# Reshaping a nanobody's interface with a PABC domain

The target is a PABC domain-containing protein from Amycolatopsis.

Target sequence: MRGFGGVDRPGAAVGVSSPQDEMPADLTPEQRKVWLGEALLPRVQRYQPVLAAQVSGRLLKLSADEILALLADEPSLERKIAEATAELARKHHHD

Starting nanobody, numbered sequentially along the chain: EVQLVESGGGLVQPGRSLTLSCAASGFALSDYTNGWYRQAPGKQRELVAAIVADATIYADSVKGRFTISRDNAKNSIYLQMNSLRPEDTALYYCAAFVFRRRLEYWGQGTQVTVSS

Modelled complex:
Amino acid sequence: MRGFGGVDRPGAAVGVSSPQDEMPADLTPEQRKVWLGEALLPRVQRYQPVLAAQVSGRLLKLSADEILALLADEPSLERKIAEATAELARKHHHD
Amino acid sequence: EVQLVESGGGLVQPGRSLTLSCAASGFALSDYTNGWYRQAPGKQRELVAAIVADATIYADSVKGRFTISRDNAKNSIYLQMNSLRPEDTALYYCAAFVFRRRLEYWGQGTQVTVSS
Repeated sequence: MRGFGGVDRPGAAVGVSSPQDEMPADLTPEQRKVWLGEALLPRVQRYQPVLAAQVSGRLLKLSADEILALLADEPSLERKIAEATAELARKHHHD
Repeated sequence: EVQLVESGGGLVQPGRSLTLSCAASGFALSDYTNGWYRQAPGKQRELVAAIVADATIYADSVKGRFTISRDNAKNSIYLQMNSLRPEDTALYYCAAFVFRRRLEYWGQGTQVTVSS
């Protein structure tokens, strides 16, 4: 393999999603969830930087269509993030 | 320096198990989506398993047989492969993604061959 670096190393892999574009149409359902999780994480980080991975993981339990709707509607996404954050806080207190 | 190093590949009989390891250096795996991909000769590289935002995702062909895990203390991910079949024969790659930067970091690959 070509070496690692902080920029564009090694060469690009085929089949991995592009973060600036719409979700590719030819992904398997599993690849779609991976793509959606990558899209969700930076959006969730803006509202919940500490628990972003856990919140995003909970949101990934929704269907792909539901997640796409959240990505298209910031107020709905913010509400779901708050809901998931509250659920996680309750689990920490009871655990 | 950023580096991903796979290990654990080999020749095994059908029905046996194998554990692949991938150690990362120069960055924390927990800051990225992590995954295992595989490529059989003449085929496109395909996703096998991934950890994305604390969720695990599997290709249908490996569900129930393969398990991905991450050990943050060792900055490593693993692929436990049970009930191996000849169609699992491939070069297996560890990968980490920086979604917004369109960066993909890949290991060198470790060969898994399942043959009787």

Every structure and every effect on binding described here is computed by a predictive model, not measured.

## CDR3 and CDR2 along the target's helices

What does R100I, in CDR3, do for the starting nanobody?

Prediction: Predicted affinity rises. The arginine only grazes target P19, Q20 and P42. In a shifted pose, isoleucine rests against target Q20, W35, E38 and A39, and its backbone hydrogen-bonds to E38. A compact hydrophobic side chain probably suits the tryptophan and alanine better than a long, charged one. R100I is carried forward.

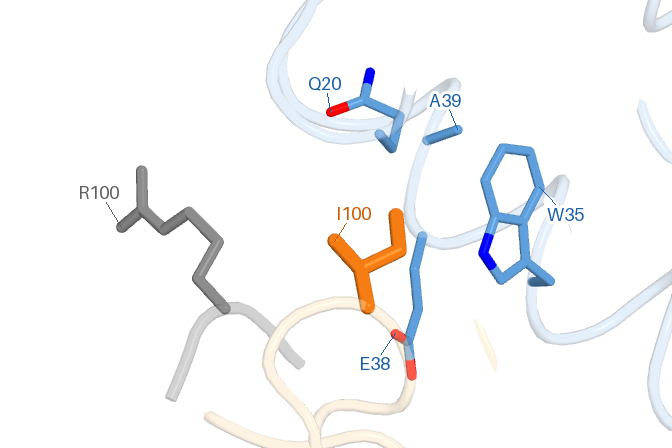
R100I, with the old binder laid onto the new pose, the old side chain in gray, the new one in orange, and target Q20, W35, E38 and A39 in blue. Throughout, dashed lines are the polar contacts of just the one model drawn; some don't hold up in repeat predictions, and the text doesn't count them.

How does A53L, in the binder's CDR2, fare?

Prediction: It underperforms the best design so far in silico and is dropped. The alanine touches target S56 and shares a backbone hydrogen bond with target G57. Leucine reaches target G37, L41, A53 and S56, but the pose moves and that bond disappears. Binder V52 gains target L60, while binder D54 loses target A53. The extra packing seems not to repay the lost backbone pairing.

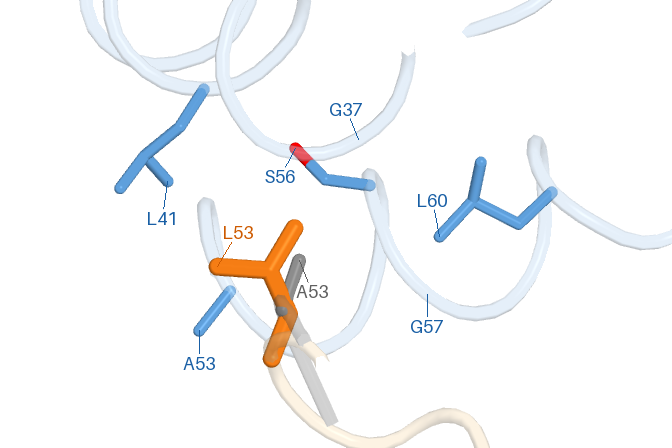
A53L beside target G37, L41, A53, S56, G57 and L60.

What if F99Y adds a hydroxyl to this CDR3 ring?

Prediction: Predicted binding is reduced, so the change is not kept. Phenylalanine lies against target F4, L27, Q31, V34 and W35. Tyrosine keeps the last three and the backbone hydrogen bond to target E38, but the binder shifts and its A53 loses the bond to target G57. This largely nonpolar patch may have trouble accommodating a longer, more polar side chain.

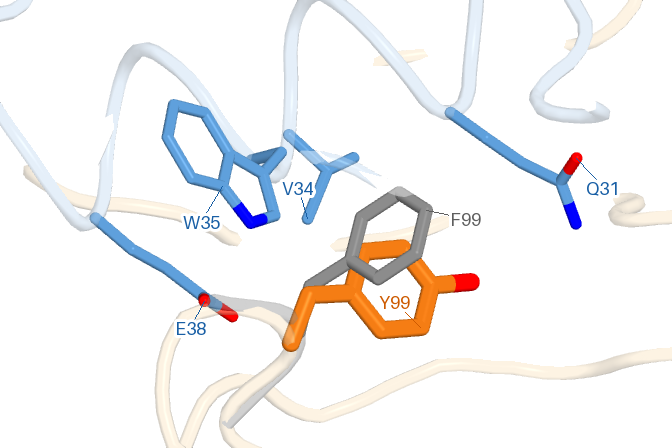
F99Y with target Q31, V34, W35 and E38, the old binder laid onto the new pose.

What happens with I100W?

Prediction: Predicted affinity falls. Isoleucine contacts target Q20, W35, E38 and A39, whereas tryptophan, in an altered pose, finds no lasting partner, and the backbone bond to E38 goes too. Hydrophobicity alone is apparently not enough, and the indole may be too big. Binder I100 stays.

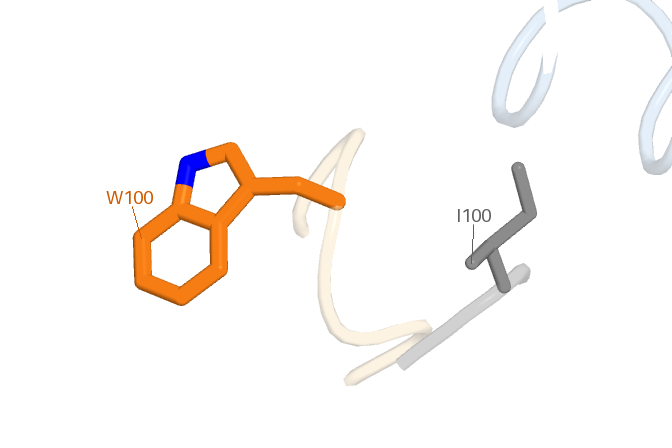
I100W, with no target residue near enough to be drawn.

How does V52F play out in CDR2?

Prediction: Predicted binding is sharply reduced, and the valine is retained. It sits against target V34 and G37, while the phenylalanine candidate cannot be placed reliably on the target. Glycine has no side chain, so the binder can come close to the helix here, plausibly leaving no room for a ring.

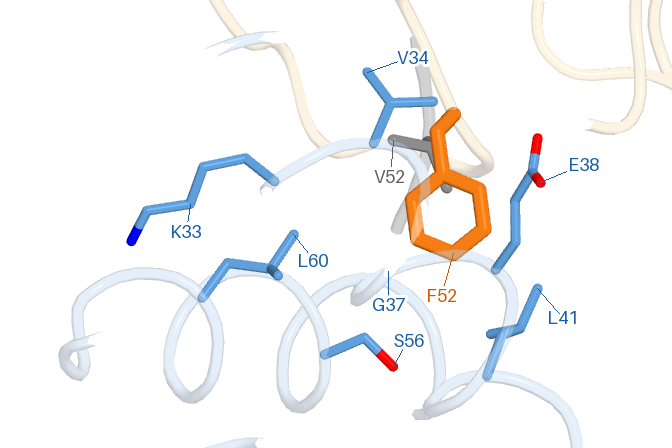
V52F among target K33, V34, G37, E38, L41, S56 and L60.

## The surface around target V34 and E38

What comes of the CDR3 pair F97V/R102Q?

Prediction: The candidate underperforms badly in silico and is set aside. Binder F97 had rested on target F4 and V34, and binder R102 had only skimmed target M1 and R2. Now no dependable pose emerges. Losing the aromatic packing is a possible cause, but the two changes cannot be separated.

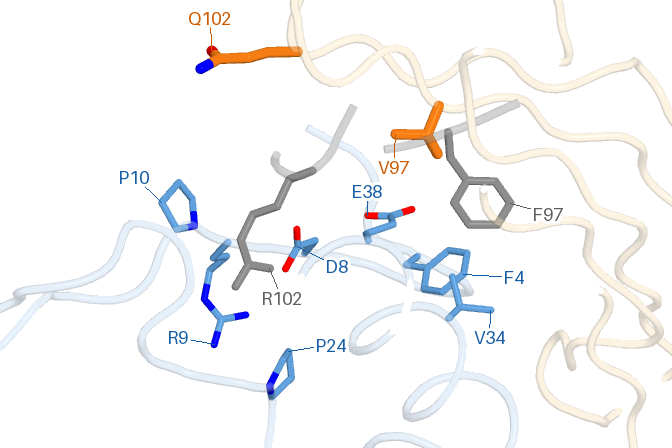
F97V/R102Q laid onto the earlier design's pose, with target F4, D8, R9, P10, P24, V34 and E38.

What does F99P do?

Prediction: Predicted affinity falls steeply, and the change is discarded. There is no convincing complex to inspect, but chemistry suggests a reason. Proline lacks a backbone NH to donate to target E38, constrains the loop, and is unlikely to cover the surface around target V34 and W35 as phenylalanine does.

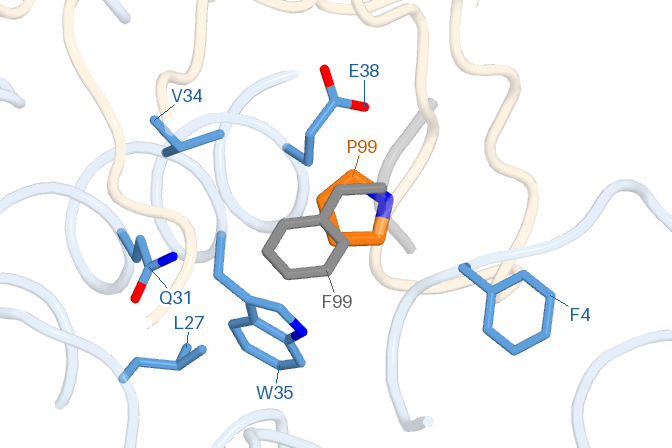
F99P with target F4, L27, Q31, V34, W35 and E38.

And if that proline comes with a CDR1 change, as T33S/F99P?

Prediction: Again, predicted binding is greatly reduced, and neither change is kept. Binder T33 and F99 both hydrogen-bond to target E38 in the best design so far, but this candidate has no trustworthy pose. Since F99P alone has a similar effect, the result says little about serine.

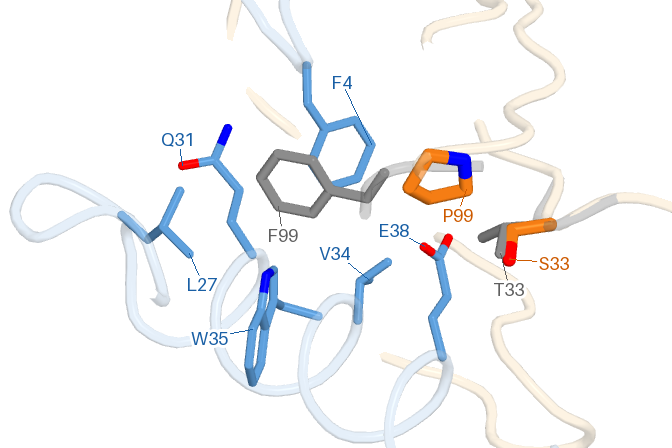
T33S/F99P laid onto the earlier design's pose, with target F4, L27, Q31, V34, W35 and E38.

What if V52E puts a charge into CDR2?

Prediction: Predicted affinity falls a long way, so binder V52 remains. Valine makes nonpolar contact with target V34 and G37. In a shifted pose, glutamate meets target G37 and E38 and hydrogen-bonds to the E38 backbone, but it also brings two negative charges together. Their repulsion, along with a longer side chain in a tight spot, likely outweighs the new bond.

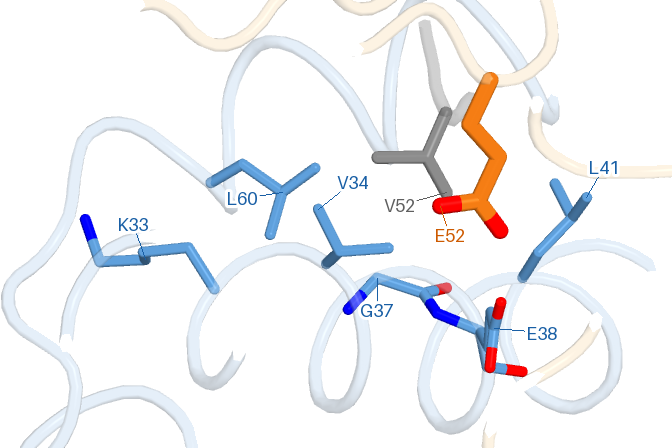
V52E near target K33, V34, G37, E38, L41 and L60.

## The target's N-terminal stretch and the helix bearing E30

How does R102W/E104S, further along CDR3, compare?

Prediction: Predicted binding is essentially unchanged, and the pair is not adopted. The original residues only brush the target's first few positions. Tryptophan now lies on target A12 and V14, serine grazes target D8, and as the pose moves, binder L47 loses target Q31. The contacts appear to be traded without net gain.

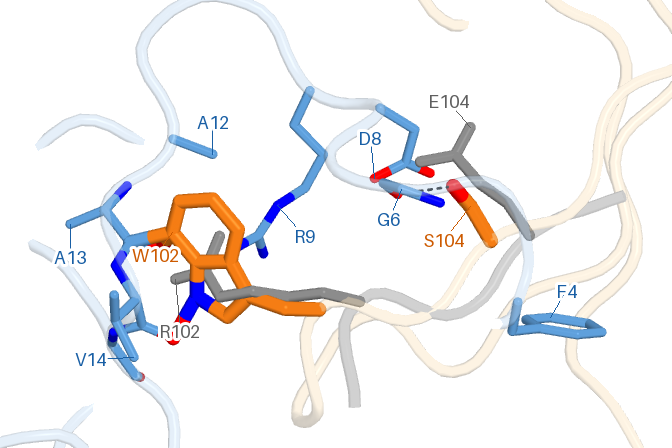
R102W/E104S with target F4, G6, D8, R9, A12, A13, V14 and G15.

What is the effect of T33V/A59N?

Prediction: This pair underperforms in silico and is left behind. Valine resembles threonine in shape but has no hydroxyl, so it touches target E38 without the hydrogen bond. Asparagine makes only glancing contact with target E30, where alanine had packed. The binder also shifts, losing the bond from its A53 to target G57. Either change could be responsible.

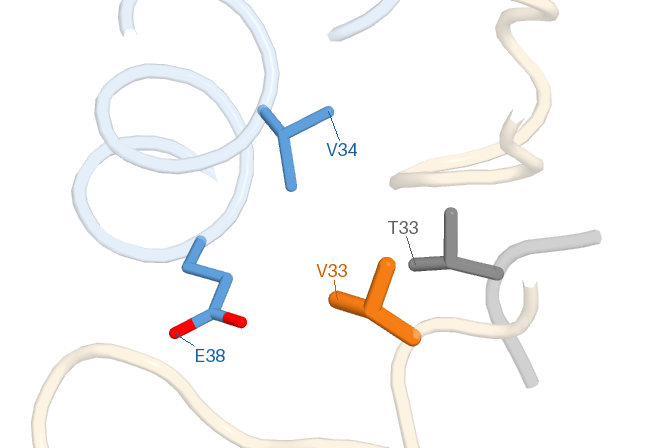
T33V beside target V34 and E38.

Where does Y58N, in CDR2, leave the design?

Prediction: Predicted affinity holds about level. Although the pose shifts, tyrosine and asparagine alike scarcely reach target E30, which suggests that this side chain contributes little to the interface. The binder keeps Y58.

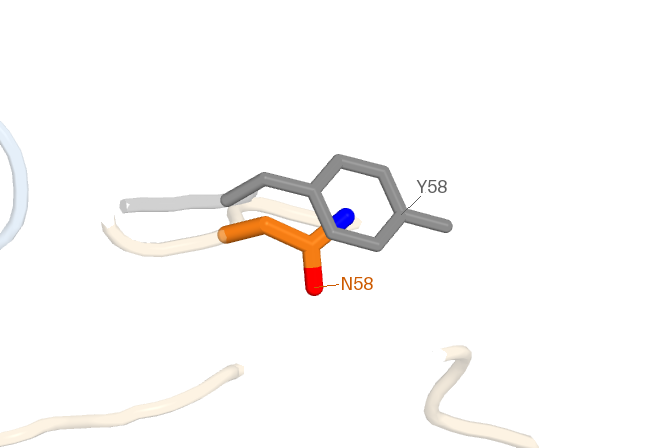
Y58N, with no target residue close enough to appear.

What about F97V/E104D?

Prediction: Predicted binding is strongly reduced, and the candidate is dropped. It has no reliable placement on the target. Beforehand, binder F97 lay against target F4 and V34, while binder E104 merely skirted target R2, G3 and F4. Both pairs containing F97V fare alike, which casts suspicion on that change, though it is not tested alone.

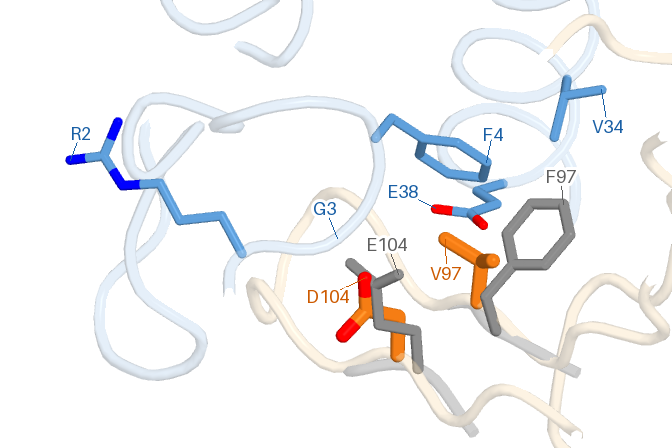
F97V/E104D with target R2, G3, F4, V34 and E38.

What follows from A59I/V98S, one change each in CDR2 and CDR3?

Prediction: The candidate outperforms the best design so far in silico, and both changes are carried forward. Isoleucine rests on target E30, as alanine did. Serine hydrogen-bonds to target E38, which valine had hardly touched, and in the adjusted pose binder V52 also meets E38. A hydroxyl is a natural partner for a carboxylate, but the larger isoleucine surface may also matter, so the credit belongs to the pair.

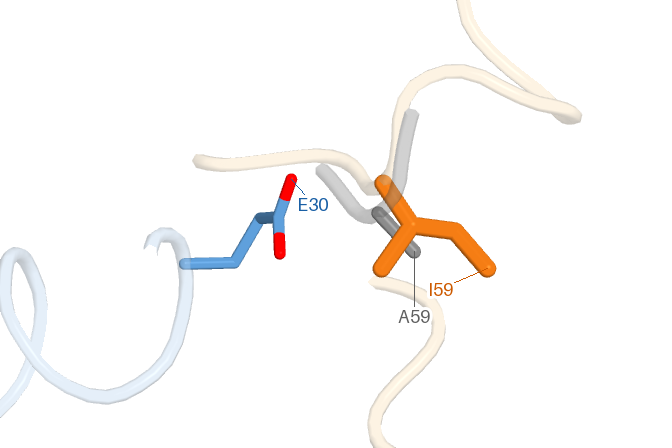
A59I next to target E30.

## The binder's three loops

What does A28T do in CDR1?

Prediction: It leaves predicted binding about the same and is not taken up. Neither alanine nor threonine makes a persistent contact with the target, so the position probably lies outside the interface.

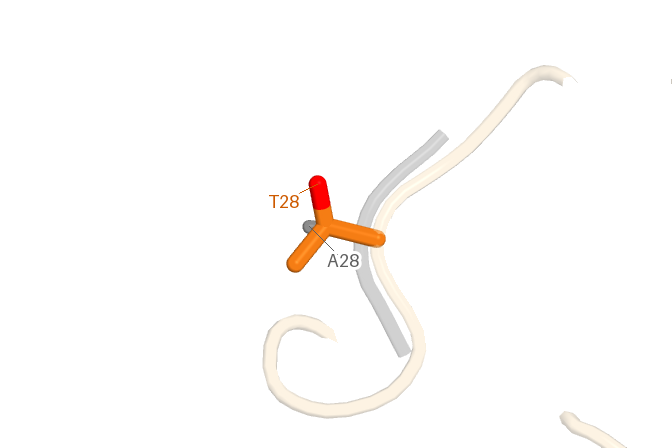
A28T, with no target residue within drawing range.

How does the combination V52F/E104Y perform?

Prediction: It underperforms by a wide margin in silico and is discarded. In the best design so far, binder V52 fits against target G37 and E38, and binder E104 against target F4. With both replaced, no credible pose is found. This echoes V52F alone and is consistent with crowding at the helix, leaving the tyrosine's effect unknown.

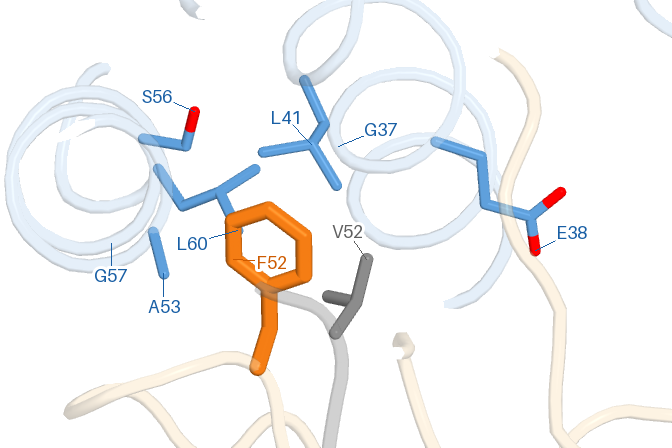
V52F with target G37, E38, L41, A53, S56, G57 and L60.

What happens when I59A/I100P restores an alanine and introduces a proline?

Prediction: Predicted affinity falls heavily, so both isoleucines stay. Alanine now hardly reaches target E30. Proline only grazes target P19 and E38, giving up the packing on E38 and A39 and the backbone bond to E38. As the pose moves, binder T33 loses target V34, binder V52 loses target E38, and binder S98 loses its bond to that glutamate. Proline's missing NH could start this unravelling, although the pair does not isolate it.

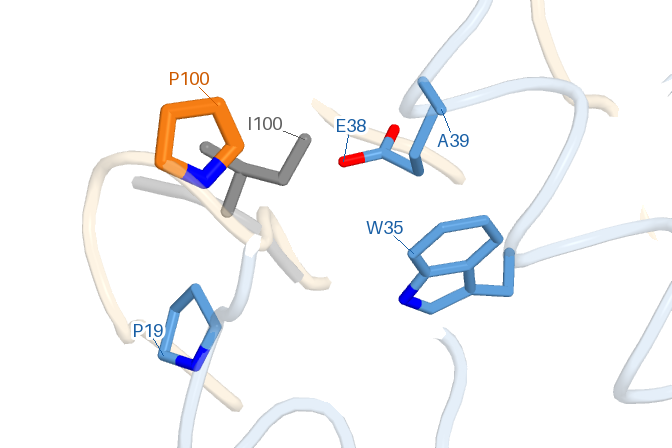
I100P near target P19, W35, E38 and A39.

What does F99L, trading a ring for a branched chain, bring?

Prediction: Predicted binding is improved, and F99L is kept. Leucine retains the packing on target Q31, V34 and W35 and the backbone bond to target E38, while giving up phenylalanine's packing on L27 and E38. The contacts alone do not explain the gain. Perhaps a smaller nonpolar side chain settles more easily against the helix, provided its backbone NH remains available.

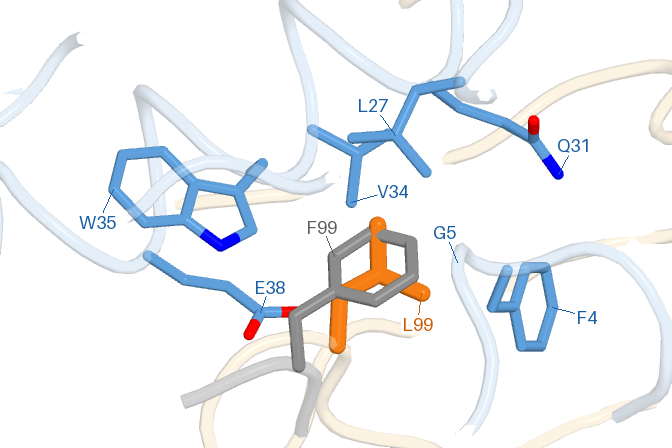
F99L with target F4, G5, L27, Q31, V34, W35 and E38.

## The whole interface

The best design overall carries A59I/V98S/F99L/R100I. It far outperforms the starting nanobody in silico, and its interface is predicted with moderate confidence.

Final sequence: EVQLVESGGGLVQPGRSLTLSCAASGFALSDYTNGWYRQAPGKQRELVAAIVADATIYIDSVKGRFTISRDNAKNSIYLQMNSLRPEDTALYYCAAFSLIRRLEYWGQGTQVTVSS

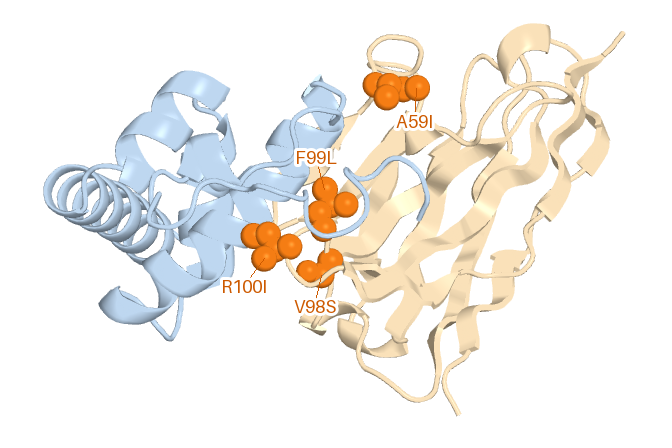
The whole final complex, with the target in pale blue, the binder in pale orange and the side chains that differ from the start as orange spheres.

The predictions favor a binder that surrounds target E38 with hydrogen bonds, here from the hydroxyl-bearing T33 and S98 and from the backbone at positions 99 and 100. Next to that network, they favor medium-sized nonpolar side chains: binder L99 against target Q31, V34 and W35, and binder I100 against target W35 and A39. The binder's aromatic F97, on target V34, also looks worth keeping, though the evidence for positions 33, 59, 97 and 98 comes only from paired changes.

In CDR2, the predictions favor small residues where the binder approaches the target's glycines: V52 at target G37, and A53 with its backbone paired to target G57. Binder I57 and I59 add packing around target E30. Binder positions 28 and 58 seem tolerant of the changes tried, as do 102 and 104 in the R102W/E104S pair.

On the binder, the predictions argue against an aromatic ring or a negative charge at 52, leucine's bulk at 53, tyrosine at 99 and tryptophan at 100. They also disfavor proline at 99, and probably at 100, where the backbone is modelled as donating hydrogen bonds to target E38.